# Shaping a nanobody against glutaredoxin

The target is a bacterial glutaredoxin.

Target sequence: MSSTQNVVVLSKPHCPYCDMARALLDKMGVDYTTRTLGKDLTREEVFELAPQARTFPQIIINNQVIGGYNQLNTYIENTGFNGTGYTL

Starting nanobody, numbered sequentially along the chain: QVQLQESGGGLVQAGGSLRLSCAASGSPLSNYDAGWYRQAPGKEREFVATIIRNGYTSYADSVKGRFTISRDNAKNTVYLQMNSLKPEDTAVYYCAVDPSYGDFGYEDIDYWGQGTQVTVSS

This is the structural model for those sequences.
Amino acid sequence: MSSTQNVVVLSKPHCPYCDMARALLDKMGVDYTTRTLGKDLTREEVFELAPQARTFPQIIINNQVIGGYNQLNTYIENTGFNGTGYTL
Amino acid sequence: QVQLQESGGGLVQAGGSLRLSCAASGSPLSNYDAGWYRQAPGKEREFVATIIRNGYTSYADSVKGRFTISRDNAKNTVYLQMNSLKPEDTAVYYCAVDPSYGDFGYEDIDYWGQGTQVTVSS
């Protein structure tokens, strides 16, 4: 059954890579939510959601941590991700 | 291991300019994203500016339009051009670098300089 994938961007203020990740998702027409450290995200929550992460952003797709901007770019290339749950 | 040394601080009148330098040694600066942070007495260290390896920059709202971060990989040096200085810019300024492809919170950065004092008087 087709469904829109759940995409979350864990972000921080003043973060060029965060801006680049959101711009990439926007370009692809993918819906996502942003959670921002110091607004609606704590460091404890970052550890719980992405325990191996050391940097921002962290992109999470259907509860799978993809990683940062470079990993999102690679994920798209390797899987044909387009936000729908269908592969190319 | 990379080591960082800031220079260029000093006493300057309000409205004046300073250029801070951060010389890196032990590793090519091209392997790092770079940033400037500052700490005034009795306050927490705060973000000032960052420049990532592809040249993209970000600035704190309080310095946007007045400060410019740049890098010269041939000289292995990061710069902070500070114009239109105000007394509230008075702080110790720290250079920091990060080998990851991502932005750290200030508390997660491993490589810092020793700091250089900037004092802005009226």
């Amino acid at each position: 059954m087709s469904s829109t994938q759940n995409v979350v961007v864990l972000s921080k203020p003043h973060c060029p890579y965060c801006d680049m990740a959101r711009a990439l998702l926007d370009k692809m027409g993918v819906d996502y939510t942003t959670r921002t450290l110091g607004k609606d995200l704590t460091r404890e929550e970052v550890f719980e959601l992405a325990p191996q992460a050391r940097t921002f952003p962290q992109i999470i797709i259907n509860n799978q941590v993809i990683g940062g901007y470079n990993q999102l770019n690679t994920y798209i290339e390797n899987t044909g991700f387009n936000g729908t749950g269908y592969t190319l | 291991q990379v080591q960082l040394q800031e220079s260029g601080g000093g006493l300057v009148q309000a409205g004046g300019s300073l250029r801070l330098s951060c010389a890196a040694s032990g590793s090519p600066l091209s392997n790092y994203d770079a940033g400037w942070y500052r700490q005034a007495p009795g306050k927490e260290r705060e973000f000032v500016a960052t420049i990532i390896r592809n040249g993209y920059t970000s600035y704190a709202d309080s310095v946007k339009g007045r400060f410019t971060i740049s890098r010269d990989n041939a000289k292995n040096t990061v710069y902070l051009q500070m114009n239109s200085l105000k007394p509230e810019d008075t702080a110790v300024y720290y250079c920091a670098v990060d080998p990851s492809y991502g932005d750290f919170g200030y508390e997660d950065i491993d490589y810092w300089g020793q700091g250089t004092q900037v004092t802005v008087s009226s």

All structures and binding changes here come from computer prediction, with nothing measured at the bench.

## The binder's loops along target K12 to M20

### Step 1. What does Y59D/D103L do?

Prediction: a gain, so this becomes the working design. In CDR2, position 59 hydrogen-bonds to target H14 through the backbone, which aspartate does as tyrosine did. In CDR3, D103 lay against target K12 and C15 and paired its backbone with that of target F56. L103 trades these for a backbone hydrogen bond to K12, while binder F104 gains contact with F56. Neither mutation can be credited alone.

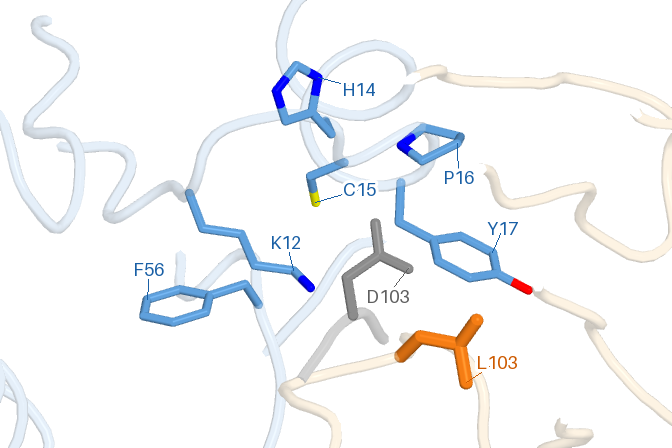
D103L near target K12, C15 and F56, with the old side chain gray, the new one orange and target residues blue. Throughout, dashed lines are the polar contacts of just the one model drawn; the discussion ignores those that don't recur across predictions.

### Step 2. How does F104R/G105L fare?

Prediction: another gain, and both mutations are kept. F104 rested on target R43, R54, T55 and F56, whereas R104 makes a backbone hydrogen bond to target K12. Position 105 goes from grazing K12 to nestling against target V46, R54 and F56, with hydrogen bonds from its backbone to R43 and R54. Leucine seems to take over nonpolar surface vacated by the phenylalanine. Binder L103 also picks up the contacts D103 once had.

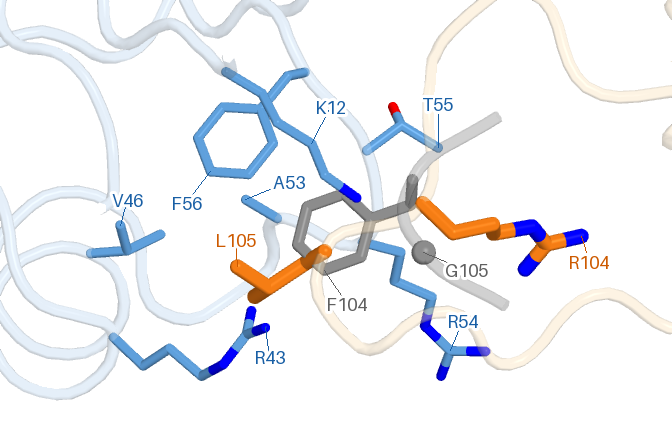
F104R/G105L with target K12, R43, V46, R54 and F56.

### Step 3. What follows from Y56N/L105G?

Prediction: a loss, leaving the working design unchanged. In CDR2, Y56 leaned on target M20, but the smaller N56 only brushes it and target P16. G105 gives up the leucine's packing and hydrogen bonds, and binder R104 and Y106 let go of target K12 and R43, respectively. Both mutations remove nonpolar bulk, so either could contribute.

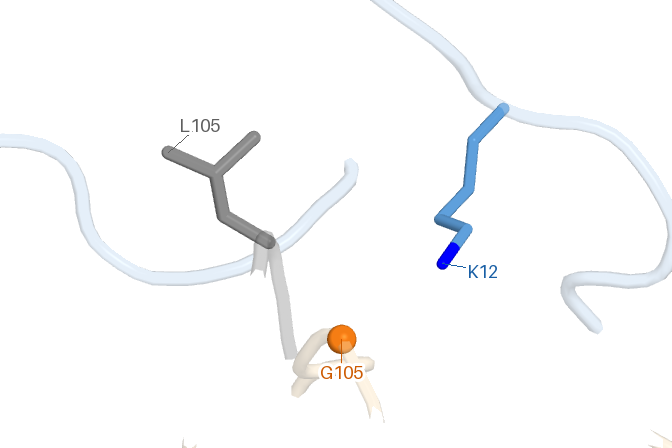
L105G near target K12, with the old binder laid onto the new pose.

### Step 4. What about S100G/Y101D?

Prediction: this CDR3 pair brings a loss and is set aside. Position 100 hardly meets the target either way. Y101 lay on target Y17 and N70, while D101 merely skims the area, possibly placing a charge where it has no partner. Binder R104 gains contact with target T55, but binder Y106 leaves target R43.

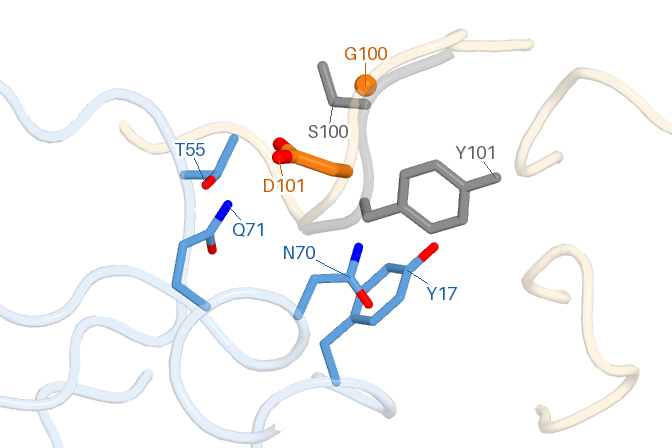
S100G/Y101D beside target Y17, T55, N70 and Q71.

### Step 5. Where does D33E/G102S lead?

Prediction: a large loss, with no reliable placement of the binder, so the pair is dropped. In the working design, D33 of CDR1 touches and hydrogen-bonds to target Y17, and G102 of CDR3 lies lightly along target Y17, T55 and F56. Glutamate may be too long for that bond, or serine may crowd a spot suited to glycine. There are no trustworthy new contacts to settle it.

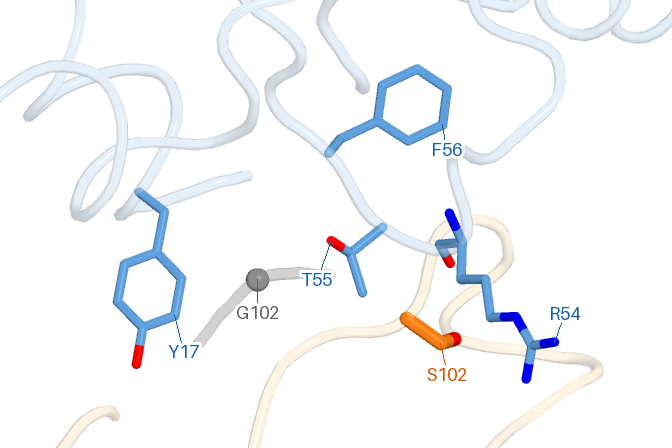
G102S near target Y17, T55 and F56, with the variant laid onto the earlier design's pose.

### Step 6. What comes of N54L/S58G/G102T?

Prediction: the loss is large, the complex is again too uncertain to interpret, and nothing is kept. In CDR2, N54 only grazed target M20, while S58 sat against target H14 and P16, a contact glycine has no side chain to make. The feature shared with step 5 is a side chain at 102, which casts suspicion there without isolating it.

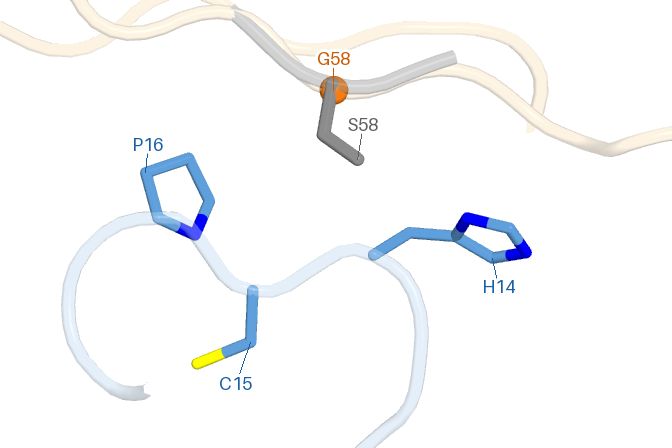
S58G near target H14, C15 and P16, with the variant laid onto the earlier design's pose.

### Step 7. How does Y56N/L103D turn out?

Prediction: a large gain, giving a new working design. D103 retains the leucine's contacts with target K12, C15 and F56 and adds a salt bridge to K12, a plausible source of the gain. Binder R104 now rests on target T55, and L105 shifts from target V46 and R43 toward K12 and L37. N56 again loosens contact with target M20, so that contact appears dispensable, hinting that L105G was the costly part of step 3.

Aspartate at 103 was removed in step 1 and returns here, a gain each time. Its value may depend on its neighbors, or the accompanying mutations may account for the difference.

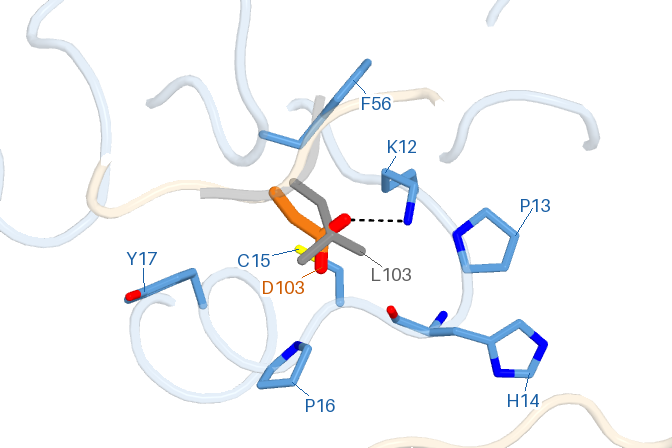
L103D among target K12, C15 and F56.

### Step 8. What is the effect of N54Q/Y101G/D103N?

Prediction: a gain, and all three are carried forward. The longer Q54 reaches target Y17 and M20 and hydrogen-bonds to Y17. N103 gives up the K12 salt bridge but keeps C15 and the F56 backbone pairing, adding contact with Y17 and a hydrogen bond to its backbone. G101 gives up the tyrosine's packing on target Y17 and N70. The interface seems to regroup around Y17, perhaps helped by the room glycine leaves.

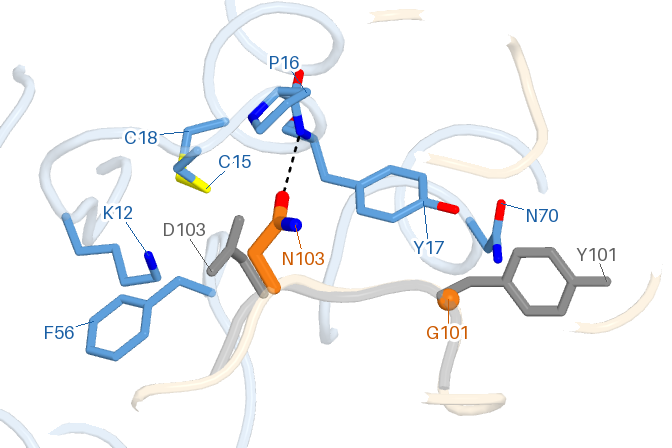
Y101G/D103N with target K12, C15, Y17, F56 and N70.

### Step 9. What happens with S58D/N103S?

Prediction: a loss, so the step 8 design stays. D58 preserves the serine's packing and its hydrogen bond to target H14, but brings a negative charge near target D19, which may repel it. The shorter S103 touches target K12 and C15 and keeps the F56 backbone pairing, yet no longer reaches Y17. Binder E107 also loses a salt bridge to target R43.

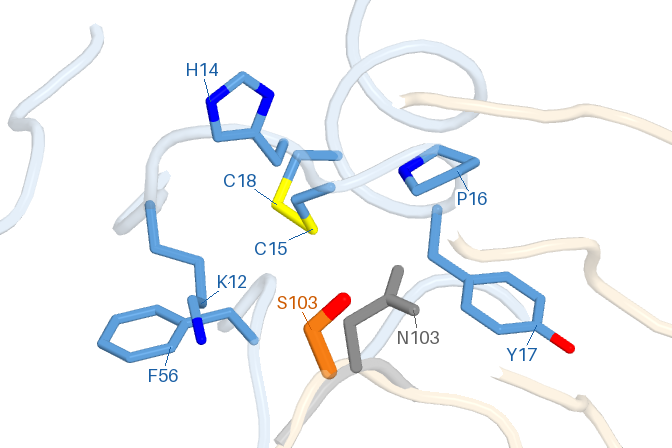
N103S near target K12, C15, Y17 and F56.

## CDR3 from target Y17 across to R43 and R54

### Step 10. What does N103D/L105G change?

Prediction: the result is a loss, and it is not adopted. D103 regains the salt bridge to target K12 at the expense of its contacts with target Y17. G105 has no lasting contact where leucine covered target L37 and F56. Binder Q54 stops packing on Y17 and binder E107 parts from target R43, so the recovered bridge apparently cannot make up for the rest.

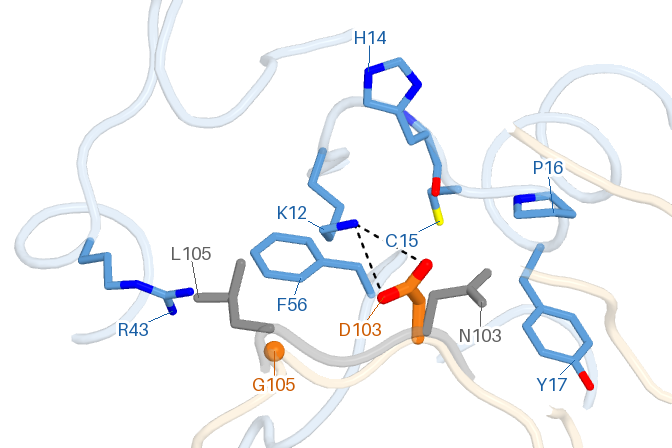
N103D/L105G with target K12, C15, Y17, R43 and F56.

### Step 11. How about G101T/G102K?

Prediction: a large loss with no dependable binding pose, and the pair is discarded. Both glycines lay lightly against target Y17, with 101 also near target N70 and 102 near target T55 and F56. A light contact need not mean spare room: glycine may allow a close approach or a backbone turn that other residues resist.

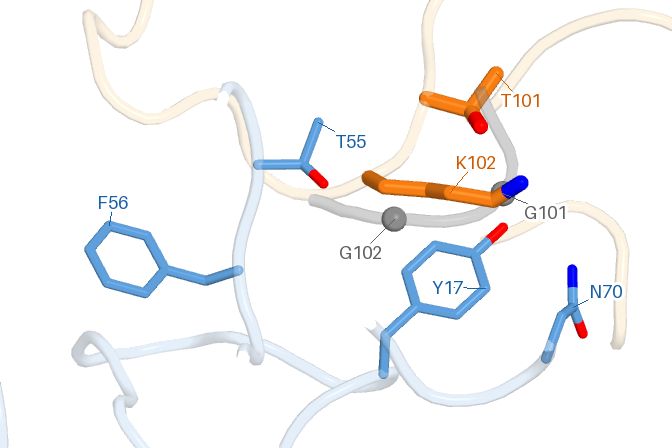
G101T/G102K beside target Y17, T55, F56 and N70.

### Step 12. What results from N103D/E107D?

Prediction: a loss, so N103 and E107 remain. The shorter D107 still forms a salt bridge to target R43, and binder R104 is no longer close to the like charge of target R54. D103 once more swaps target Y17 for the K12 bridge. Together with step 10, this suggests that the neutral amide suits this version of the loop better, though neither step tests it alone.

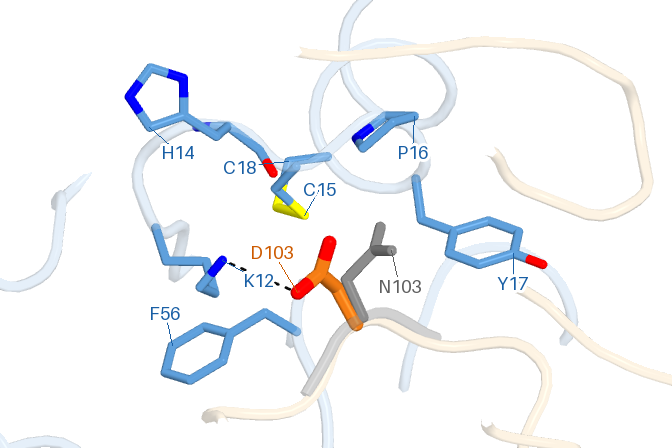
N103D among target K12, C15, Y17 and F56.

### Step 13. How does S100G/G101Y/L105G compare?

Prediction: it gives a large loss and is left behind. Position 100 remains marginal, and the restored Y101 only skims target Y17, T55 and N70. G105 abandons target L37 and F56. Binder Q54 and N103 both stop packing on Y17, and binder R104 leaves T55. Tyrosine at 101 served earlier designs, but it may not fit the arrangement reached in step 8.

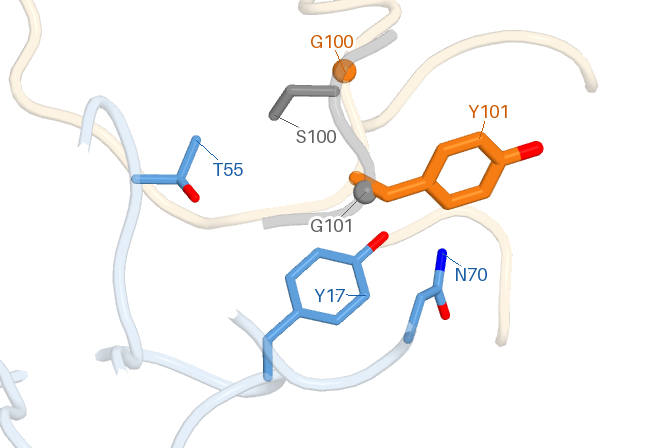
S100G/G101Y near target Y17, T55 and N70.

### Step 14. What does L105Y/D108Y bring?

Prediction: a loss, and the working design stands. Y105 keeps target L37 but exchanges F56 for R43. Y108 lies against target R54 without the salt bridge and backbone hydrogen bond that D108 made. Aromatic bulk seems a poor substitute for that charge pairing, for the leucine's fit, or for both.

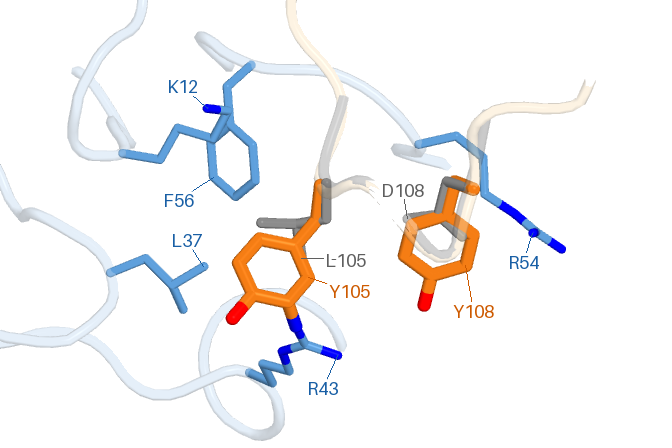
L105Y/D108Y with target L37, R43, R54 and F56.

### Step 15. What is the outcome of D59S/R104E?

Prediction: the loss is large, and neither mutation is retained. S59 keeps the backbone hydrogen bond to target H14. E104 removes the like-charge pairing with target R54, but forms no salt bridge to it, instead leaving target T55 and hydrogen-bonding through its backbone to target K12. Binder N103 comes off target Y17 and L105 off target L37. Reversing an awkward-looking charge may unsettle the surrounding loop, although D59S could also contribute.

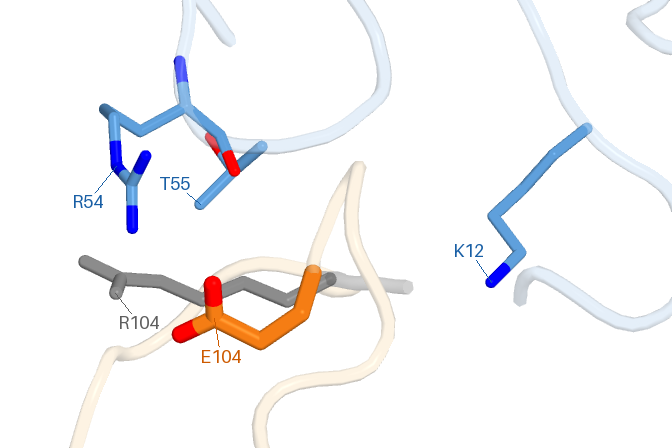
R104E near target K12, R54 and T55.

### Step 16. How does S100Q/G101A perform?

Prediction: a large loss, so the pair goes no further. Q100 now packs against target T55 and A101 against target Y17, and binder L105 picks up target R43 and V46. However, binder Q54 and N103 lose their packing on Y17, and R104 its packing on T55. The new side chains appear to displace more useful contacts.

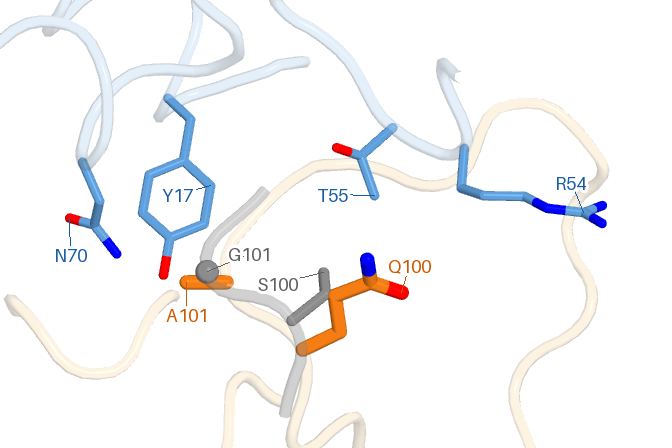
S100Q/G101A beside target Y17, T55 and N70.

### Step 17. What follows from S58T/G101V?

Prediction: this pair gives a large loss and is not kept. T58 still touches target H14 and P16 but lacks the serine's hydrogen bond to H14. V101 presses on target Y17, while binder R104, L105 and E107 lose their holds on target T55, L37 and R43, respectively. L105 shifts toward V46, as in step 16, again suggesting that a side chain at 101 rearranges this loop.

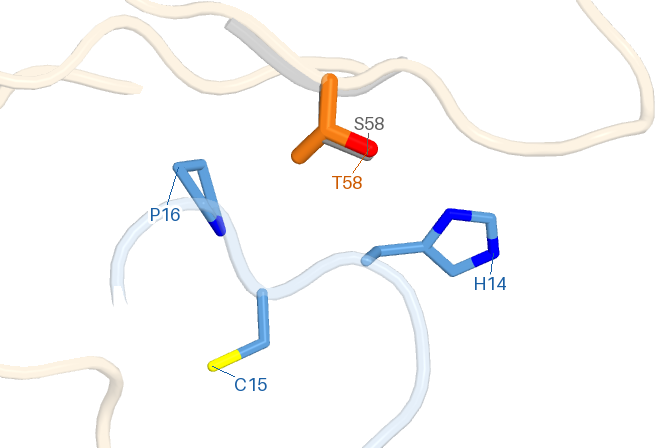
S58T near target H14, C15 and P16.

## The whole interface

The best design is the one from step 8, a large predicted gain over the start, with a confidently modelled interface. It carries N54Q/Y56N/Y59D/Y101G/D103N/F104R/G105L.

Final sequence: QVQLQESGGGLVQAGGSLRLSCAASGSPLSNYDAGWYRQAPGKEREFVATIIRQGNTSDADSVKGRFTISRDNAKNTVYLQMNSLKPEDTAVYYCAVDPSGGNRLYEDIDYWGQGTQVTVSS

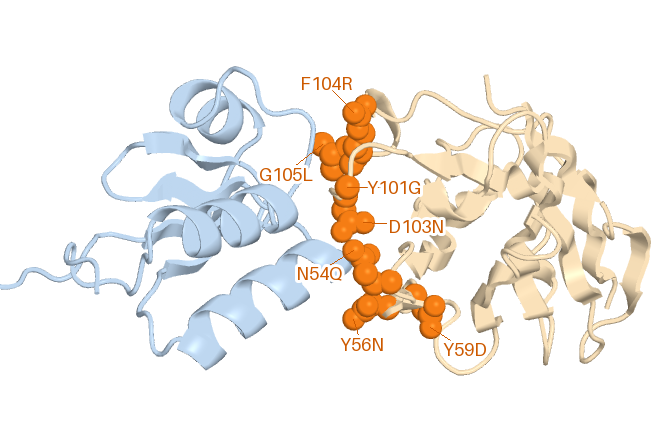
The final complex, with the target pale blue, the binder pale orange and side chains that differ from the start as orange spheres.

## What this target wants from a binder

The predictions favor a binder gathered around target Y17, with hydrogen bonds from an aspartate at 33 and amides at 54 and 103. Binder N103 also pairs its backbone with target F56. Target H14 and P16 are covered by binder F47, T50, I52 and a small hydroxyl side chain at 58, with the backbone of 59 bonding to H14.

Further along CDR3, they favor arginine at 104 against target T55, leucine at 105 against target L37 and F56, and acidic residues at 107 and 108 facing target R43 and R54.

They argue against side chains at 102, and at 101 once the step 8 arrangement is in place. Stripping 105 to glycine, placing an acid at 58 or 104, and trading the Y17 contacts of N103 for a K12 salt bridge also accompany predicted losses. Every step combines mutations, so each of these preferences is an inference from the pattern.